The target was a DUF1934 family protein from Lactobacillales. Its site was a largely hydrophobic face of β-strands, together with a few polar and aromatic residues in loops.

Target sequence: MQLSEKEIEIVAHEAVATSFVIERFDVPEQLSSLMFRLDVSDHPIDIALIYDSQYNLRAELTGISSKKRFIISEDEMIASNGTKVGTIPAGEWLMALQIAGKPQDKHWACRYTIEGFRSDDII

The binder began as a helical miniprotein of 67 residues that could not be placed reliably on the target.

Starting sequence: MDFYEILEEINEIEDVSELASKLVQVLSIFKKMKDFAEDEDDKKYPKKMLEIVLDEIEKRLEYIQNQ

Structure prediction before any mutation:
Amino acid sequence: MQLSEKEIEIVAHEAVATSFVIERFDVPEQLSSLMFRLDVSDHPIDIALIYDSQYNLRAELTGISSKKRFIISEDEMIASNGTKVGTIPAGEWLMALQIAGKPQDKHWACRYTIEGFRSDDII
Amino acid sequence: MDFYEILEEINEIEDVSELASKLVQVLSIFKKMKDFAEDEDDKKYPKKMLEIVLDEIEKRLEYIQNQ
């Protein structure tokens, strides 16, 4: 099921070399996995951090330069590298994106989708 | 770390990377507070405090970006 779809834009001020973004999304009960798709425009994400509703760090990904797809899961065989395997608690989750470098143009954007899967959705 | 000290530290940060590091520190602190809470009523206060701190971080980020 689709949990979130959003486009983030930052128009960098002349003096600012880097930035970060805090995004929140709601996770319903009874999910076993979350799939993230990030599509970054001109400047990479240095670090992406995802915290669950219990404030546990569930993902730490570096060097996202264009498109990235990853899965946070209770199933070790499905979970992506850079994620922490464990249950998917319901509630409000947090995604922090630290944006890399000094941009040559003053515009940064990221489009993302977050999909949830129940354990019976995976065979 | 004292809640008011956290807010003061945020308002003194001039570097975005330092502000991002503060975010990570704050989330770790509030996770520990949540983990040591004995019931759901005890968890309400840390949650409200975290919301205030996150709002302050976002305001400080906007200030730094618009200088």
């Amino acid at each position: 099921m689709q949990l979130s779809e959003k486009e983030i834009e930052i128009v960098a001020h002349e003096a600012v070399a880097t930035s970060f973004v805090i995004e929140r999304f709601d996770v319903p009960e009874q999910l076993s996995s979350l799939m993230f798709r990030l599509d970054v425009s001109d400047h990479p994400i240095d670090i992406a951090l995802i915290y669950d509703s219990q404030y546990n760090l569930r993902a730490e990904l570096t060097g996202i330069s264009s498109k990235k797809r990853f899965i946070i899961s209770e199933d070790e065989m499905i979970a992506s590298n850079g994620t922490k395997v464990g249950t998917i608690p319901a509630g409000e989750w947090l995604m922090a994106l630290q944006i890399a470098g000094k941009p040559q143009d003053k515009h940064w954007a990221c489009r993302y989708t977050i999909e949830g899967f129940r354990s019976d959705d995976i065979i | 770390m004292d809640f008011y000290e956290i807010l003061e530290e945020i308002n003194e940060i001039e570097d975005v990377s330092e502000l991002a590091s503060k975010l990570v520190q704050v989330l770790s602190i509030f996770k520990k507070m949540k983990d040591f809470a004995e019931d759901e009523d005890d968890k309400k206060y840390p949650k409200k405090m975290l919301e205030i701190v996150l709002d302050e971080i976002e305001k400080r980020l906007e200030y730094i970006q618009n200088q």

All structures and binding outcomes described here were predicted by computation, and none was measured. Each mutant was made from the best design so far, called the running best, and compared with it.

Consider first Leu19Ser, in helix 2 of the binder. Relative to the starting design, predicted affinity was lowered. Neither design had a dependable pose, so contacts could not explain the result. Serine is smaller and less favorable in a helix than leucine, and it may have loosened the binder's own fold.

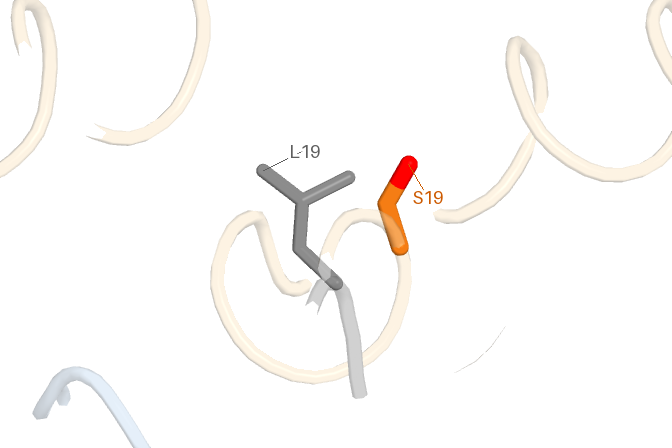
Leu19Ser, with the old binder laid onto the new pose, the old side chain gray and the new one orange; target residues, blue in close-ups, are here too distant to be drawn. Throughout, dashed lines are the polar contacts of just the one model drawn; the description keeps to bonds found in a majority of the models.

Leu19Tyr/Phe30Met, both in helix 2, weakened predicted binding. The binder's position again remained uncertain, and the effect of a larger side chain at position 19 could not be separated from that of losing the ring at position 30. The starting design was retained.

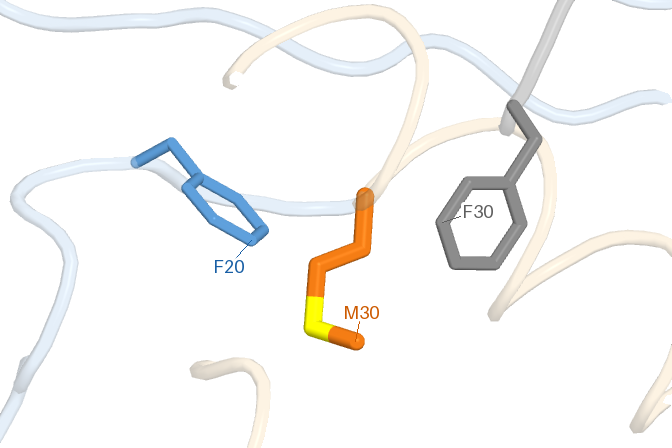
Phe30Met near target Phe20, with the old binder laid onto the new pose.

The computed outcome for Val16Ile/Leu23Phe, also in helix 2, was a gain. A well-defined complex now emerged, in which binder Ile16 lay against target Thr18, Ser19 and Phe20, while binder Phe23 settled among target Phe20, Ile22, Tyr51, Leu94 and Ala96. Both substitutions added nonpolar surface, and a phenyl ring plausibly suited that cluster of aromatic and aliphatic side chains, although neither could be credited alone. This mutant became the running best.

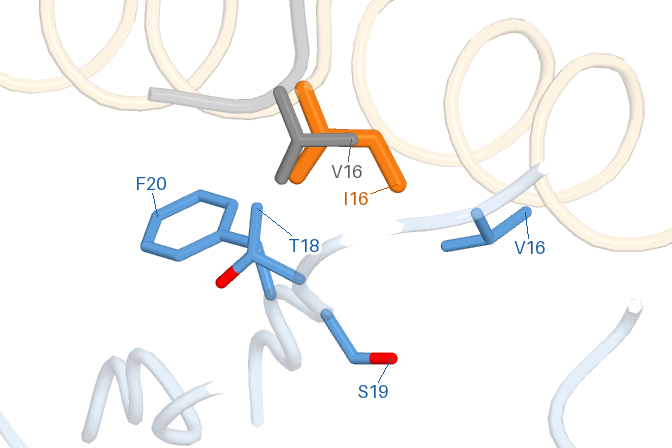
Val16Ile with target Val16, Thr18, Ser19 and Phe20.

When Val24Arg was applied to helix 2, predicted binding stayed about flat. The valine had only grazed target Leu49 and Tyr51, whereas the arginine rested on Leu49 and formed a salt bridge with target Glu60. The cost of ordering and desolvating a long, charged side chain may have offset these contacts. Val24 was kept.

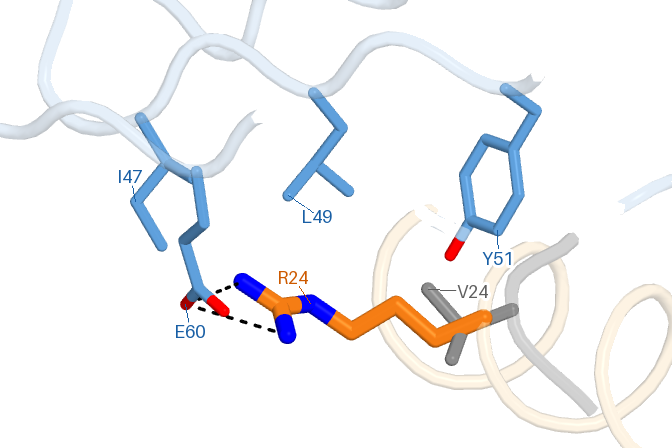
Val24Arg with target Ile47, Leu49, Tyr51 and Glu60.

Consider Lys31Asn/Ile57Met, in helices 2 and 3. Modelled affinity fell relative to the running best. Binder Lys31 had lain against the target loop at Tyr55 and Asn56, hydrogen bonding to the latter, while binder Ile57 had just brushed target Ile22. The mutant had no reliable pose and was set aside. Asparagine may have been too short to reach the loop, or methionine may have disturbed packing between the helices.

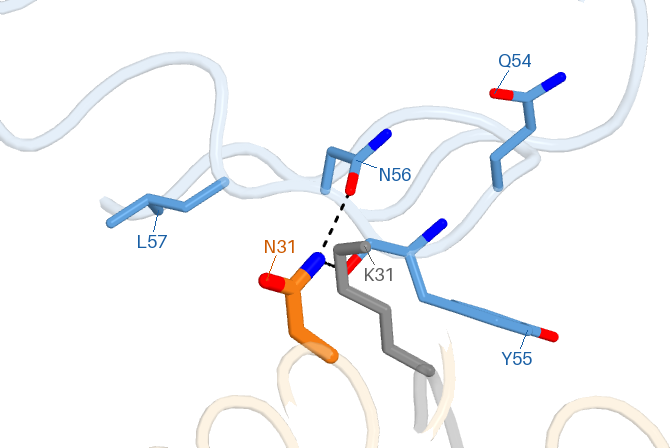
Lys31Asn with target Gln54, Tyr55, Asn56 and Leu57.

Asn66Ser, near the end of helix 3, left predicted binding essentially unchanged. The asparagine had made no persistent contact with the target, and the serine only skimmed target His13. Exchanging small polar residues at this fringe apparently mattered little, and Asn66 stayed.

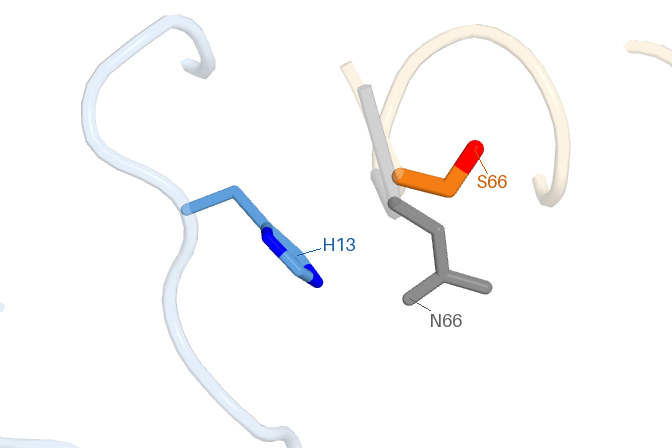
Asn66Ser beside target His13.

The predicted outcome for Phe23Trp, compared with the running best, was a large loss. The phenylalanine had fitted among target Phe20, Ile22, Tyr51, Leu94 and Ala96, but with tryptophan the binder no longer docked convincingly. Since both side chains are aromatic, the likely difficulty was the size or shape of the indole. The mutant was discarded.

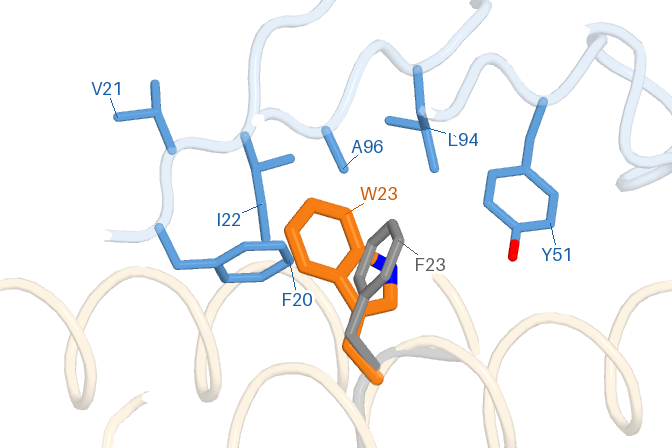
Phe23Trp laid onto the earlier design's pose, among target Phe20, Ile22, Tyr51, Leu94 and Ala96.

When Ala20Tyr was introduced into helix 2, computed binding went down. Binder Ala20 had sat directly against target Phe20, and the mutant's placement was uncertain. A methyl group probably allowed the helix to approach the strands more closely than a phenolic ring could, and the alanine was retained.

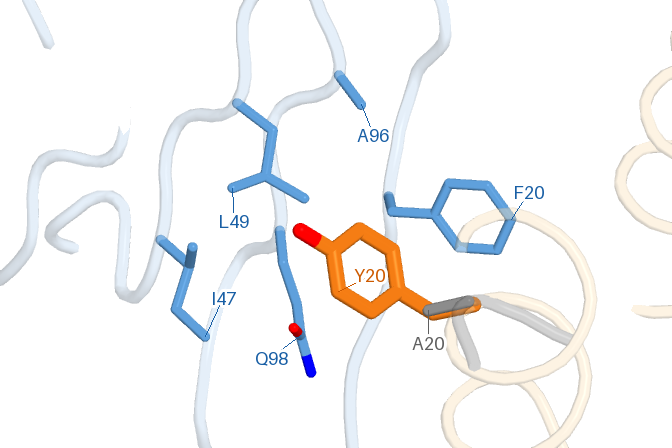
Ala20Tyr with target Phe20, Ile47, Leu49, Ala96 and Gln98.

Consider Phe23Arg. Predicted affinity dropped far below that of the running best. The ring's contacts with the target's hydrophobic cluster gave way to an ill-defined complex. Arginine would have brought a charge among nonpolar side chains, presumably at a heavy cost in desolvation. Phe23 remained.

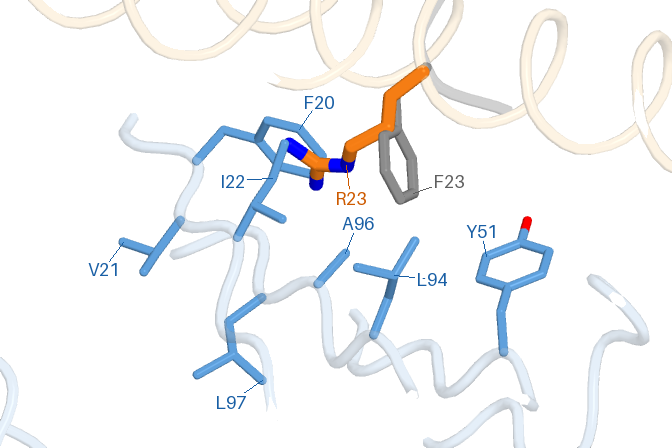
Phe23Arg laid onto the earlier design's pose, among target Phe20, Ile22, Tyr51, Leu94 and Ala96.

Gln65Tyr, in helix 3, strengthened predicted binding. The glutamine had made only glancing contact with target His13, Ser19 and Phe20. The tyrosine packed against target Ile10, Ala12 and Ser19 and hydrogen bonded to the backbone of Phe20, while its own backbone bonded to that of His13. A rigid ring with a polar tip seemed well suited to this mixed surface. Elsewhere, binder Ser17 gained a hydrogen bond to target Gln98, and binder Glu51 formed a salt bridge with target Arg24, although it also approached the like charge of target Glu92. The substitution was carried forward.

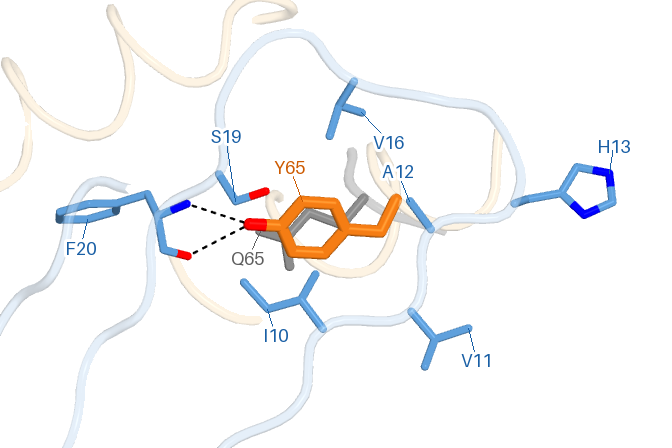
Gln65Tyr with target Ile10, Ala12, His13, Ser19 and Phe20.

For Glu58Lys, in helix 3, the modelled outcome was a large loss. The glutamate had formed a salt bridge with target Arg24, and the mutant could not be positioned with confidence. Reversing the charge probably turned that attraction into repulsion. Glu58 was kept.

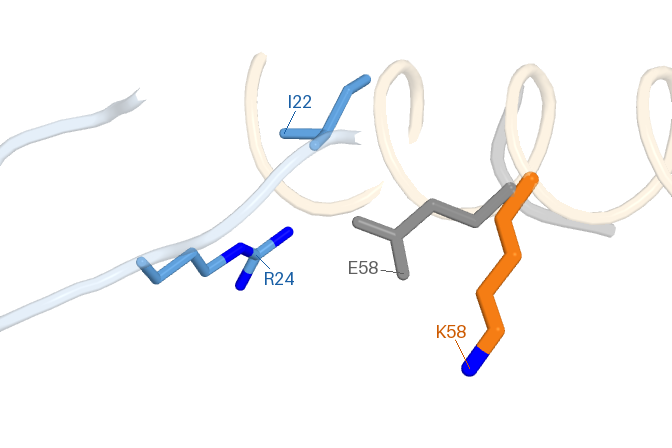
Glu58Lys with target Ile22 and Arg24.

When Phe30Tyr was applied to helix 2, predicted binding rose sharply. The phenylalanine had scarcely reached target Tyr55, whereas the tyrosine packed against it. Contacts around that loop also shifted: binder Lys34 gained hydrogen bonds to target Asn56 and the backbone of Gln54, and binder Glu51 gained one to target Tyr55. In exchange, binder Lys31 lost its packing against Tyr55 and its bond to Asn56, and binder Ser17 lost its bond to target Gln98. The added hydroxyl showed no hydrogen bond of its own to the target, so it may have acted by favoring a better seating against the loop. This mutant became the running best.

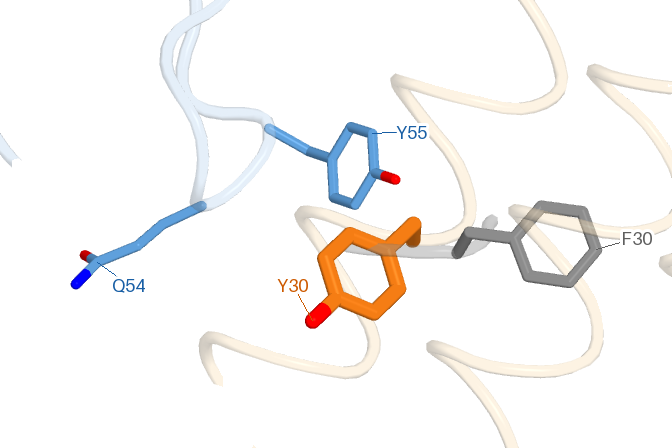
Phe30Tyr with target Gln54 and Tyr55.

Consider Asn11Asp/Ser17Ala, in helices 1 and 2. Expected affinity was neither appreciably raised nor lowered. Binder position 11 had no lasting contact with the target in either form. Ser17 had lightly touched target Thr18 and Gln98, and the alanine brushed only Thr18, while binder Tyr65 regained packing against target Ile10. These changes seemed peripheral, and the pair was not adopted.

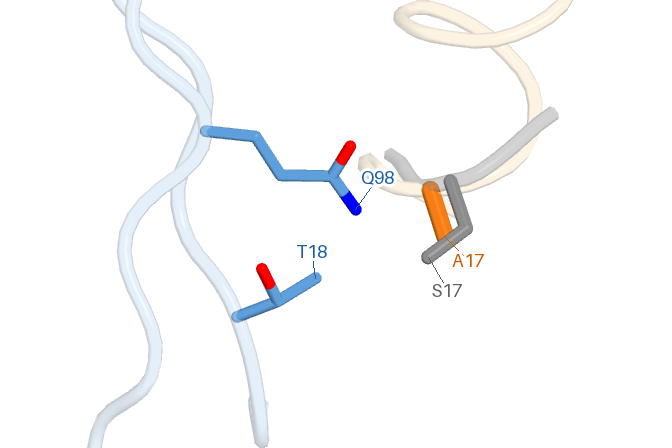
Ser17Ala in the double mutant, with target Thr18 and Gln98.

Leu61Trp, in helix 3, greatly weakened predicted binding. The leucine had rested on target Phe20 and Ile22, which binder Phe23 also contacted, and the mutant lacked a trustworthy pose. The bulky indole probably crowded this closely fitted region. Leu61 was retained.

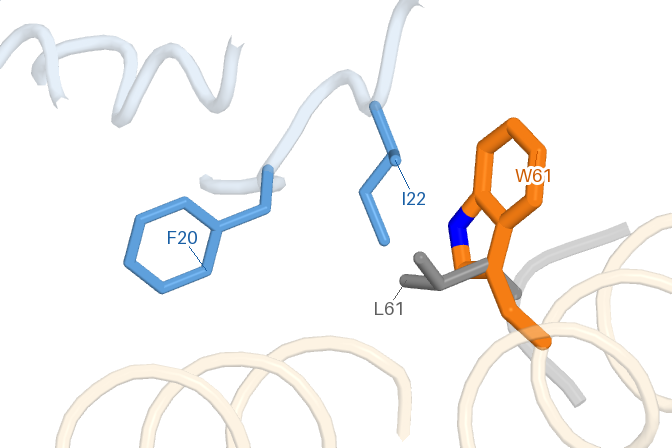
Leu61Trp with target Phe20 and Ile22.

The computed outcome for Leu54Val, also in helix 3, was a loss. The leucine had packed against target Tyr55, but the shorter valine merely grazed target Arg24 and Leu94. The hydrogen bond from binder Glu51 to Tyr55 disappeared as well. A new salt bridge between binder Asp55 and target Arg24 apparently did not compensate for the looser hold on the loop, and the mutant was dropped.

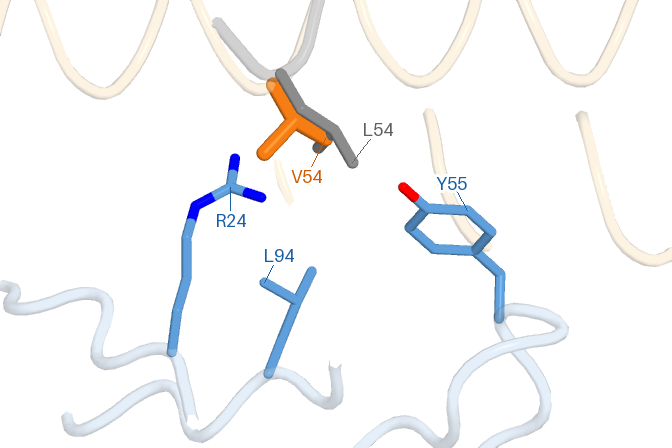
Leu54Val with target Arg24, Tyr55 and Leu94.

When Ser17Ala was applied alone, predicted binding stayed roughly level. As in the double mutant, the faint contact with target Gln98 vanished, that with Thr18 persisted, and binder Tyr65 packed against target Ile10. The serine hydroxyl therefore appeared dispensable, but the running best did not change.

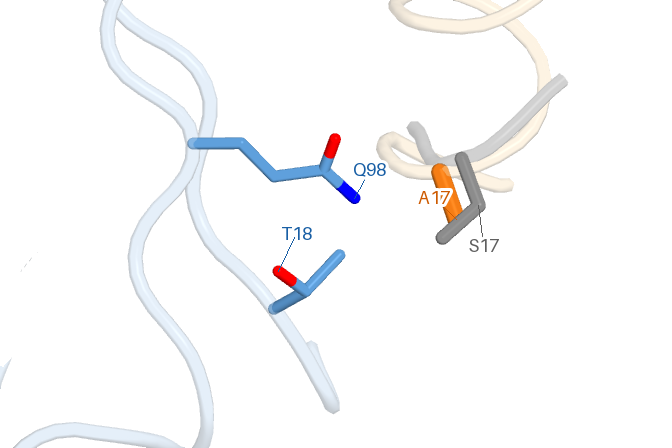
Ser17Ala alone, with target Thr18 and Gln98.

Consider Phe23Met. Relative to the running best, modelled affinity was greatly lowered. The methionine still lay against target Phe20, Ile22 and Ala96, but lacked the phenylalanine's contacts with Tyr51 and Leu94. Taken with the tryptophan and arginine mutants, this suggested that the cluster required both nonpolar character and the particular size and shape of a phenyl ring.

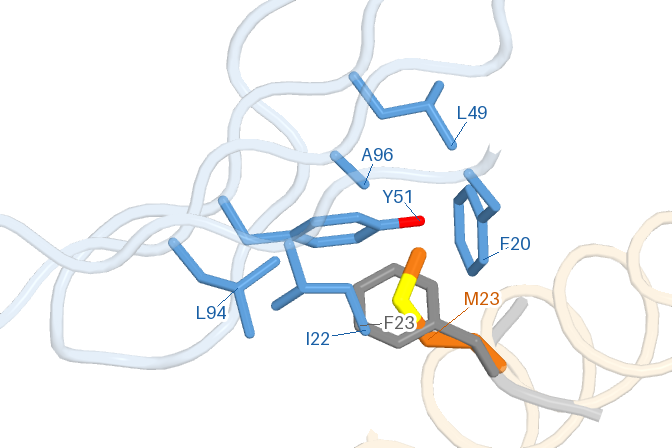
Phe23Met with target Phe20, Ile22, Leu49, Tyr51, Leu94 and Ala96.

The best design overall was Val16Ile/Leu23Phe/Phe30Tyr/Gln65Tyr. It had a confidently modelled interface and was predicted to bind far better than the starting design.

Final sequence: MDFYEILEEINEIEDISELASKFVQVLSIYKKMKDFAEDEDDKKYPKKMLEIVLDEIEKRLEYIYNQ

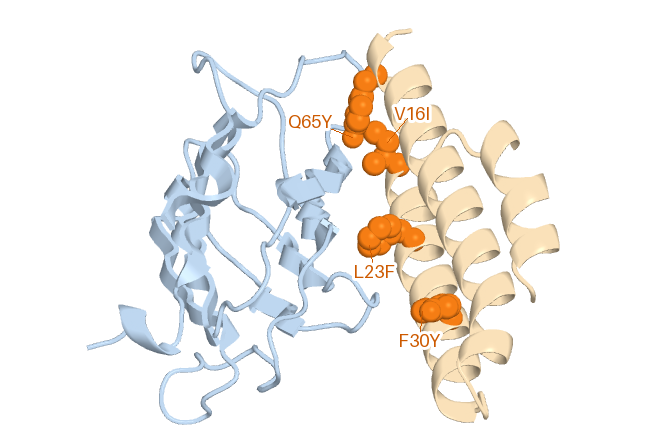
The whole final complex, with the target pale blue, the binder pale orange and the side chains that differ from the start shown as orange spheres.

The predictions favored a binder whose helices 2 and 3 covered the target's hydrophobic strands with closely sized side chains. Binder Phe23 occupied the cluster of target Phe20, Ile22, Tyr51, Leu94 and Ala96, supported by binder Ile16, a small Ala20 and an aliphatic Leu61. Target Tyr55 provided a second anchor, surrounded by binder Leu27, Tyr30, Lys47, Leu50, Glu51 and Leu54, with tyrosine much preferred to phenylalanine at position 30. Polar contacts completed the interface: binder Lys34 bonded to target Gln54 and Asn56, an acidic residue at binder position 58 paired with target Arg24, and binder Tyr65 reached the backbone of target Phe20.

The predictions disfavored a larger, charged or flexible replacement for binder Phe23, bulky rings at positions 20 and 61, a shorter side chain at position 54 and a positive charge at position 58. The substitutions tried at binder positions 11, 17, 24 and 66 made little predicted difference.